The target was a type II toxin-antitoxin system RelE/ParE family toxin from Myxococcota.

Target sequence: MKKPLRVDAEAEDEIARAIDRYEHEREGLGAEFWDELKTAMRTLEAPGPECGPVIGLPRELGVRRKLLIRFPYAIVFVEGDTFVRVISVMHGHRRPAYWNRRL

Starting minibinder sequence: MSAREIMEELLKIFRLLRRASSPREVRIAARLLRRFVRKLDEDDDDDGFDATTITRIAFALFRKAVRQARRRLRRQR

Predicted complex (target, then binder):
Amino acid sequence: MKKPLRVDAEAEDEIARAIDRYEHEREGLGAEFWDELKTAMRTLEAPGPECGPVIGLPRELGVRRKLLIRFPYAIVFVEGDTFVRVISVMHGHRRPAYWNRRL
Amino acid sequence: MSAREIMEELLKIFRLLRRASSPREVRIAARLLRRFVRKLDEDDDDDGFDATTITRIAFALFRKAVRQARRRLRRQR
């Protein structure tokens, strides 16, 4: 059963910053990042077992992540009863606690 | 139109903003963004997720780029 996504405003800002960074690196790379990110986010409407927990957080919080393939980013989300909440799109070397207040 | 193609068109407007050499050019880029976003709303009733998400990201990109352009233009005086 598929659930709609709800993307937090701070996650949208993180996405925008990533797109901007990749466009500075190479014209068109931001669109490639967006394409992979959108595809990955679509899978979160029915998240599978490959979306493991975020290391360093209590499992009771229910915070999971999906890794992108080409880009060192993870989609950090919580699956609710009626929707999936995307709380961060995080670079792979960021400390996992920086968005803890956003829970 | 695919999500990639939509993002590519948005990034063309974003590049105009990054290269703006005056406040007038910043306003032109803003006007182009608003027109593009309005056109997206008119063309796609079927899947609001893609259009809504793209619109929110476009405005986040736009706000950031305007701040950067204003800082850049202030320093060049």
């Amino acid at each position: 059963m598929k659930k709609p996504l709800r993307v937090d405003a701070e996650a949208e800002d993180e996405i925008a910053r990533a797109i901007d960074r990749y466009e500075h690196e190479r014209e068109g790379l931001g669109a490639e990042f967006w394409d992979e990110l959108k595809t990955a986010m679509r899978t979160l409407e029915a998240p599978g077992p490959e979306c493991g927990p975020v290391i360093g957080l209590p499992r009771e919080l229910g915070v999971r992540r999906k890794l992108l393939i080409r880009f060192p980013y993870a989609i950090v989300f919580v699956e609710g009863d009626t929707f999936v909440r995307v709380i961060s799109v995080m670079h792979g070397h960021r400390r996992p606690a920086y968005w803890n207040r956003r829970l | 139109m695919s999500a990639r193609e939509i993002m590519e068109e948005l990034l063309k407007i974003f590049r105009l903003l990054r290269r703006a050499s005056s406040p007038r050019e910043v306003r032109i880029a803003a006007r182009l963004l608003r027109r593009f976003v309005r056109k997206l709303d008119e063309d796609d009733d079927d899947d609001g997720f893609d259009a809504t998400t793209i619109t929110r990201i476009a405005f986040a990109l736009f706000r950031k780029a305007v701040r950067q352009a204003r800082r850049r233009l202030r320093r060049q005086r």

Nothing here was measured, and every structure and effect on binding is a prediction.

In the first round, with D50E and R56N together, the predicted hold of the binder on the target tightened. On the binder's third helix, Asp50 had formed salt bridges with the target's Lys38 and Arg42. The longer Glu50 kept the bridge to Arg42 and lay against both side chains. Asn56 exchanged the arginine's salt bridge to target Glu12 for a hydrogen bond. Neither replacement could be credited alone, and both entered the baseline, the best design so far.

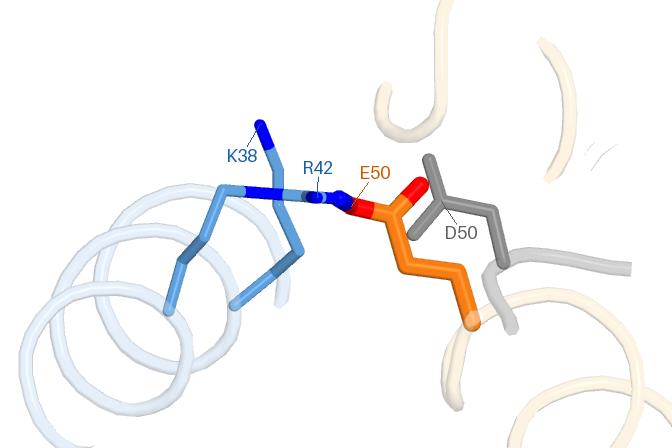
D50E beside target Lys38 and Arg42, with the old side chain in gray, the new one in orange and target residues in blue. The close-ups each come from a single predicted structure, whose polar contacts are dashed; the discussion ignores those that don't recur across predictions.

When the binder underwent L11I and D46Y, its complex was predicted to form far less readily. Leu11, on the first helix, had rested against the target's Ile19, Glu23, Gly30 and Ala31, whereas Ile11 reached only Glu23 and Ala31. Isoleucine branches close to the backbone and may have fitted this surface poorly. In the binder's loop, Asp46 had only grazed target Arg42, and Tyr46 found no lasting partner. The pair was discarded.

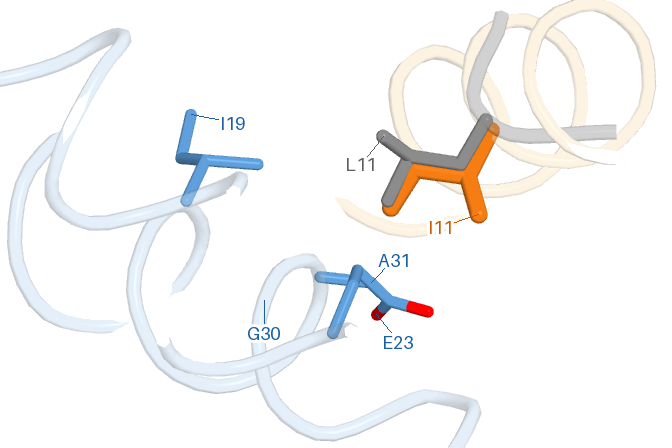
L11I with target Ile19, Glu23, Gly30 and Ala31.

The prediction for A3S was enhanced binding. Near the start of the first helix, Ala3 had leaned on the target's Lys38. Ser3 instead sat against target Trp34 and hydrogen-bonded to it, with both backbone and side-chain atoms involved, which plausibly secured this end of the helix. Binder Arg4 also gained a salt bridge to target Asp35, and binder Arg18 met target His24. Ser3 joined the baseline.

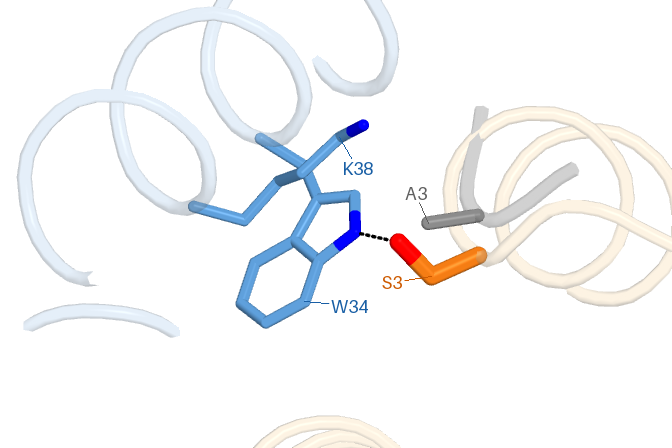
A3S with target Trp34 and Lys38.

With E50K, the modelled hold on the target loosened. The binder's Glu50 had paired with target Arg42, but Lys50 lost that bridge and brought its positive charge close to target Arg6. Some contacts formed elsewhere, while binder Leu11 and Phe49 lost part of their packing. This basic patch of the target appeared to prefer an acidic partner, and Glu50 stayed.

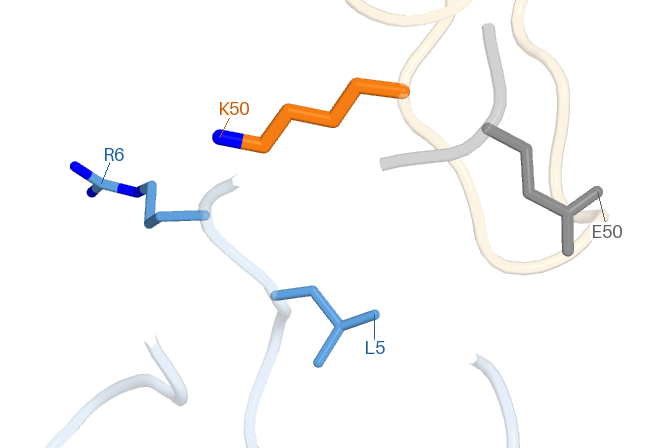
E50K with target Leu5 and Arg6, the old binder laid onto the new pose.

Given F49V and L61I, the complex was expected to form much less readily. Both lay on the binder's third helix. Phe49 had covered the target's Leu5, Met41 and Arg42, and the smaller valine touched Trp34 and Lys38 instead. Ile61 kept target Ala16 but traded Asp20 for Ile19. The salt bridge from binder Glu50 also disappeared. Losing the aromatic ring was a plausible cause, although the round could not separate the two replacements, and neither was kept.

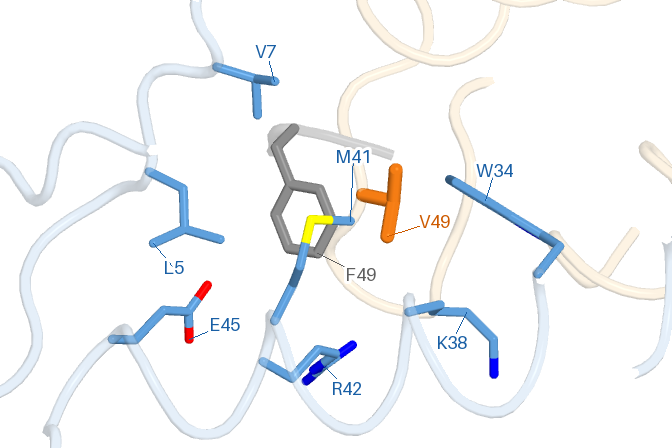
F49V with target Leu5, Trp34, Lys38, Met41 and Arg42 among the residues drawn.

F49W was predicted to do essentially nothing to binding. The binder's tryptophan preserved the phenylalanine's contacts with target Leu5, Met41 and Arg42, extended to Pro4 and hydrogen-bonded to Glu45. Meanwhile, binder Ile57 lost touch with target Ile19. The site seemed to have room for a larger ring without rewarding it, so the baseline retained Phe49.

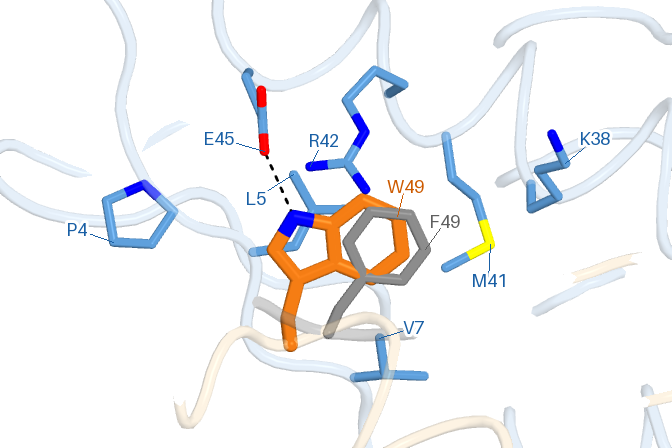
F49W with target Pro4, Leu5, Met41, Arg42 and Glu45 among the residues drawn.

With E50Q, the binder's computed grip weakened. Glutamine is close to glutamate in size but carries no charge, and Gln50 gave up the salt bridge to target Arg42 for a faint contact with Leu5. Binder Phe49 also lost its contact with that arginine. Together with the lysine result, this suggested that the negative charge itself mattered at position 50. The baseline was unchanged.

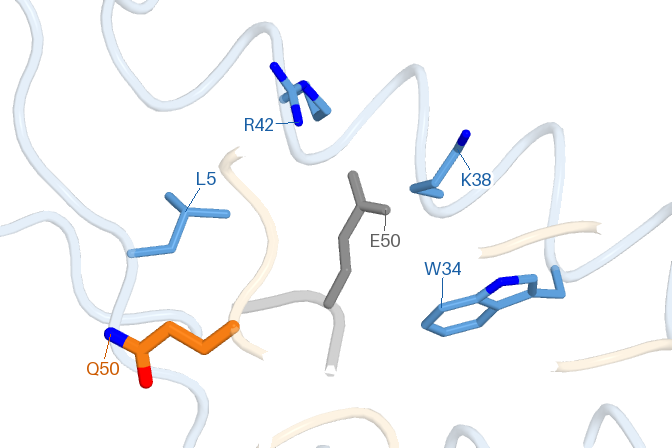
E50Q with target Leu5, Trp34, Lys38 and Arg42.

After M7D and R15H, the complex was predicted to form far less readily, and the binder could not be placed on the target with confidence. On the baseline's first helix, Met7 had nestled against the target's Ile19, Ala31 and Trp34, while Arg15 bridged to Glu23 and Glu27. Aspartate would put a charge against a hydrophobic patch, and histidine is shorter than arginine and mostly neutral. Either could have done the damage, and both were dropped.

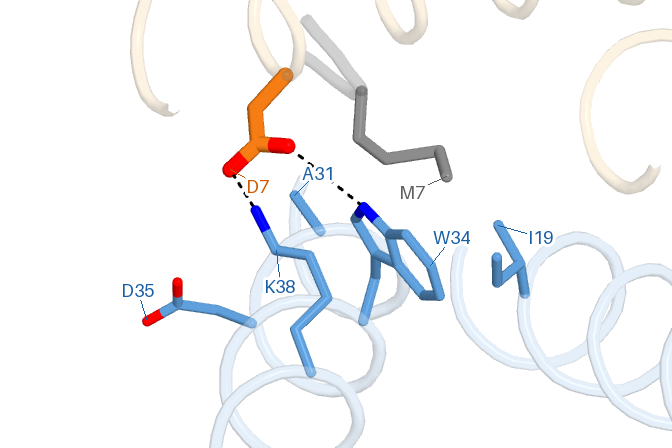
M7D with target Ile19, Ala31, Trp34, Asp35 and Lys38.

For E50Q combined with R63K, the prediction was reduced binding. The binder's Gln50 again lacked the bridge to target Arg42 and merely brushed Leu5 and Arg6. Further along the third helix, Arg63 had been in marginal contact with target Asp13, and Lys63 made no persistent contact. Since E50Q had been unfavorable alone, it could account for the result. The pair was set aside.

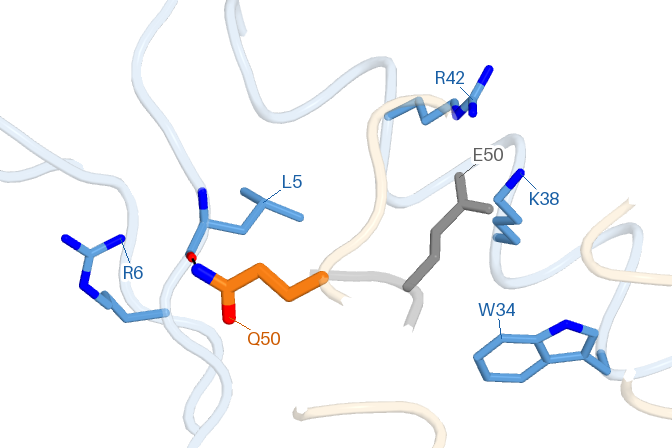
E50Q with target Leu5, Arg6, Trp34, Lys38 and Arg42.

With R4K and T53N, the modelled hold loosened greatly. Binder Arg4 had lain against the target's Glu32 and Asp35, forming a salt bridge with the latter, whereas Lys4 only touched Asp35. On the third helix, Thr53 had rested on target Trp34, but Asn53 turned to Val7 and hydrogen-bonded to Glu12. Binder Leu11 and Ile57 both lost target Ile19. Although both replacements looked conservative, the new hydrogen bond apparently did not repay these losses, and neither was adopted.

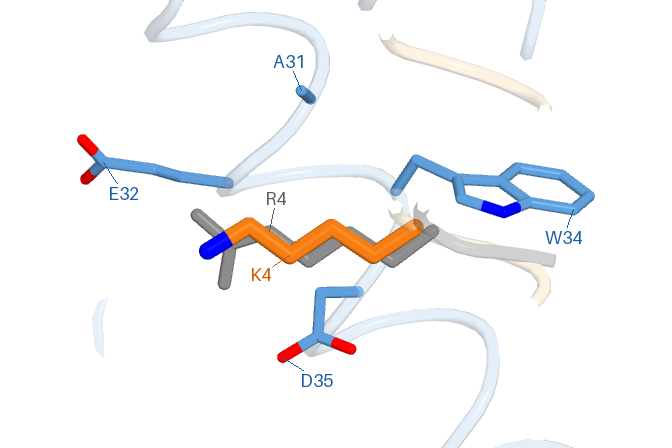
R4K with target Ala31, Glu32, Trp34 and Asp35.

When the binder underwent N56W, its complex was expected to form much less readily. Asn56 had hydrogen-bonded to the target's Glu12. Trp56 lay across Glu12 and Asp13 and hydrogen-bonded to Asp13 instead, while the distant binder Ser3 lost its packing against target Trp34. A bulky ring may have suited this acidic surface poorly, but the contacts did not explain so large a decline. Asn56 remained.

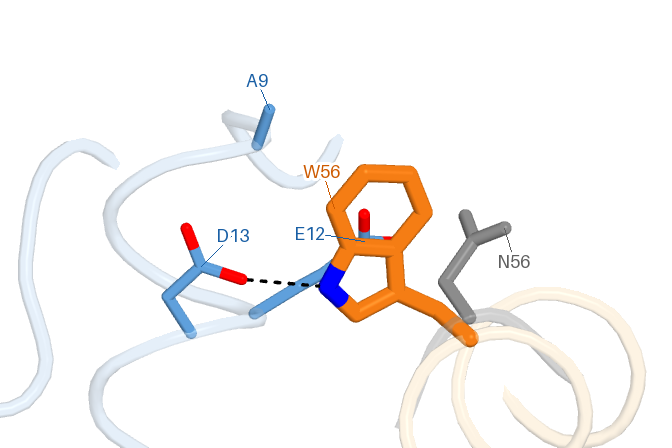
N56W with target Ala9, Glu12 and Asp13.

R15F with R18N was predicted to reduce binding. On the first helix, Phe15 had no stable partner where arginine had bridged to the target's Glu23 and Glu27, and Asn18 scarcely reached target His24, against which Arg18 had rested. Binder Arg19 also lost its salt bridge to Glu27. Removing positive charges opposite these glutamates was a likely cause, and the baseline kept both arginines.

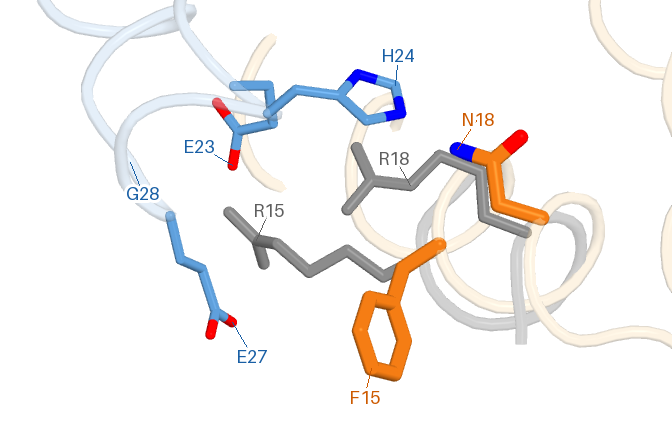
R15F and R18N with target Glu23, His24, Glu27 and Gly28.

With L11K and L61A, the predicted hold slackened sharply, and no reliable binding arrangement emerged. Binder Leu11 had covered the target's Ile19, Glu23, Gly30 and Ala31, and Leu61 had met Ala16 and Asp20. Lysine would bring a charge onto a largely nonpolar patch, while alanine would leave most of a leucine's space empty. The two helices may thus have been undermined at once. Both leucines stayed.

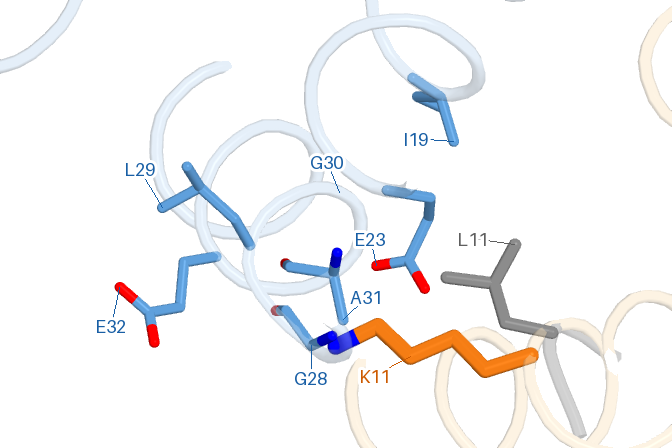
L11K with target Ile19, Glu23, Gly30, Ala31 and their neighbors, the variant laid onto the earlier design's pose.

Given S3F and A60R, the complex was computed to form more readily. On the third helix, Ala60 had hardly reached the target's Asp13 and Ala16. Arg60 lay along Glu12, Asp13 and Ala16, formed salt bridges with both acids and hydrogen-bonded to the backbone of Ala9. Binder Phe3 kept the backbone hydrogen bond to target Trp34, gave up serine's other contacts with it and leaned on Lys38. Arginine's match to the acidic patch offered an attractive explanation, but it was never tested alone. Both replacements entered the baseline.

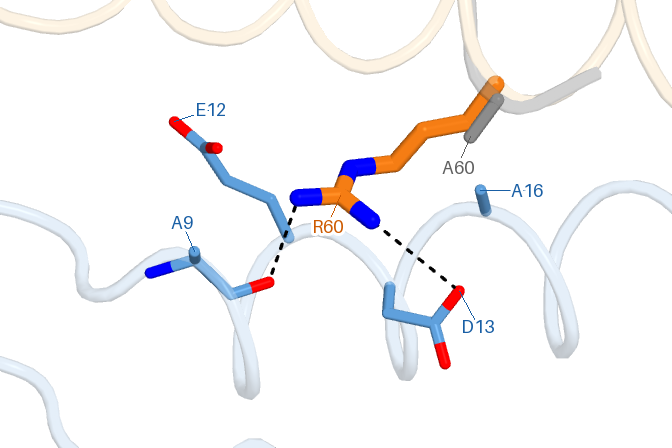
A60R with target Ala9, Glu12, Asp13 and Ala16.

The prediction for I54L was weaker binding. Both side chains touched the target's Trp34, so the visible differences lay in their neighbors on the third helix. Binder Phe49 lost target Lys38, Glu50 lost Trp34 and Ile57 lost Ile19. Leucine's different branching may have shifted how the helix sat against the tryptophan. Ile54 was retained.

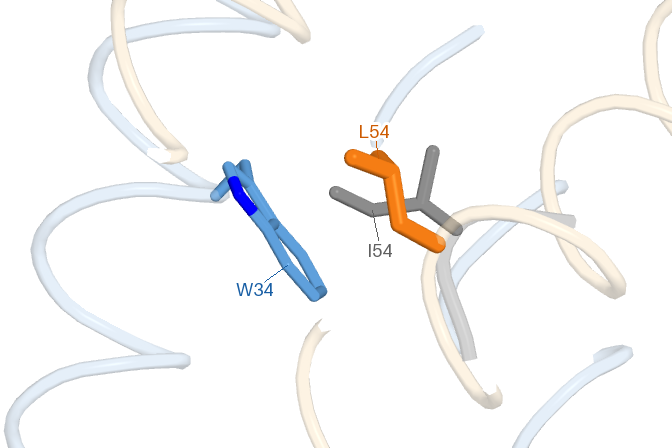
I54L with target Trp34.

With T53L and I54L together, the modelled hold loosened greatly. Both binder leucines touched target Trp34, as their predecessors had, and Leu53 also reached Val7. Some contacts appeared nearby, but Phe49 and Glu50 suffered the same losses as with I54L alone, and binder Leu11 left target Ile19. The steeper decline suggested that Leu53 added a cost in this combination, perhaps through crowding. Neither was carried forward.

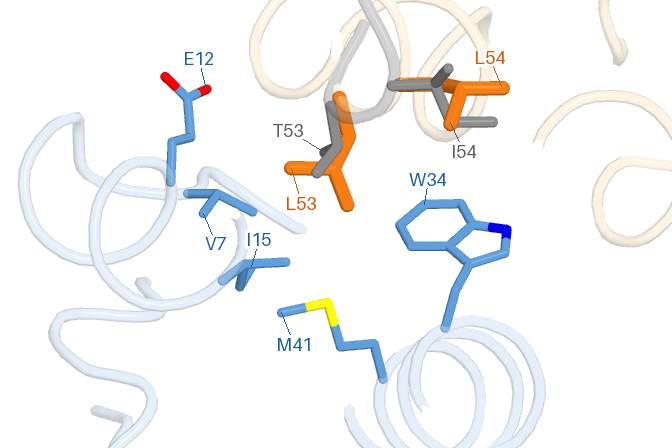
T53L and I54L with target Val7, Glu12, Ile15, Trp34 and Met41.

After K64L and A65Q, the complex was expected to form far less readily. Late in the third helix, Lys64 had formed a salt bridge with the target's Asp20, whereas Leu64 lay against Arg17. Gln65 hydrogen-bonded to Asp20 from a position where alanine had made no regular contact. That neutral bond may have been a poor substitute for the charge pair, and binder Arg4 also lost its bridge to target Asp35. The baseline stood.

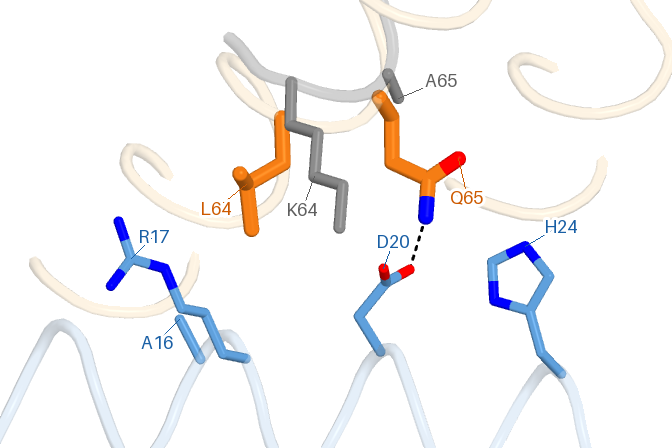
K64L and A65Q with target Ala16, Arg17, Asp20 and His24.

I6F with L61V was predicted to reduce binding greatly, leaving the binder's position on the target uncertain. Ile6, on the first helix, had made no sustained contact with the target, so a ring there might have acted through the binder's own packing. Val61 shortened a side chain that had rested on target Ala16 and Asp20. The cause remained unresolved, and both were discarded.

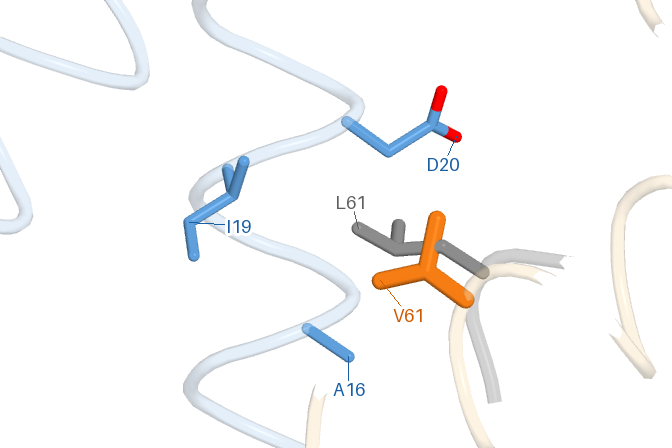
L61V with target Ala16, Ile19 and Asp20.

The best design overall was the baseline established by S3F and A60R, which differed from the start by A3F, D50E, R56N and A60R. It was predicted to bind far better than the starting binder, and its interface was modelled with confidence.

Final minibinder sequence: MSFREIMEELLKIFRLLRRASSPREVRIAARLLRRFVRKLDEDDDDDGFEATTITNIAFRLFRKAVRQARRRLRRQR

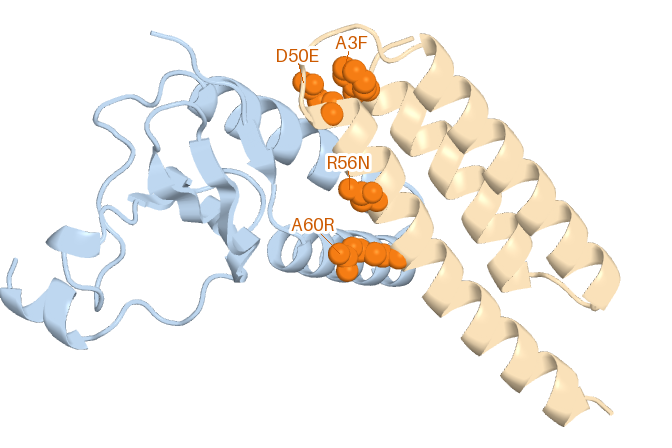
The whole final complex, with the target in pale blue, the binder in pale orange and the side chains that differ from the start as orange spheres.

The predictions favored a closely fitted, mostly nonpolar center built from the binder's first and third helices. Met7, Leu11, Thr53, Ile54, Ile57 and Leu61 together covered the target's Ile15, Ala16, Ile19, Ala31 and Trp34. Binder position 49 suited an aromatic ring against target Leu5 and Met41, with phenylalanine and tryptophan about equal. At binder position 3, both serine and phenylalanine appeared in improved designs, each with a backbone hydrogen bond to target Trp34.

Around that center, the predictions favored complementary charges. Binder Glu50 faced target Arg42, while the target's acids were met by basic binder residues: Asp35 by Arg4, Glu23 by Arg15, Glu27 by Arg15 and Arg19, Glu12 and Asp13 by Arg60, and Asp20 by Lys64. At binder position 56, the small, polar asparagine was preferred to tryptophan beside target Glu12.

The clearest things to avoid, each tested alone, were lysine or glutamine at binder position 50, leucine at 54 and tryptophan at 56. Paired replacements also argued, less directly, against charges at 7 or 11, shorter or differently branched side chains at 11, 49 or 61, and removal of the positive charge at 15 or 64. Throughout, the predictions favored preserving the fit of the center and the charge pairs around it over simply adding contacts.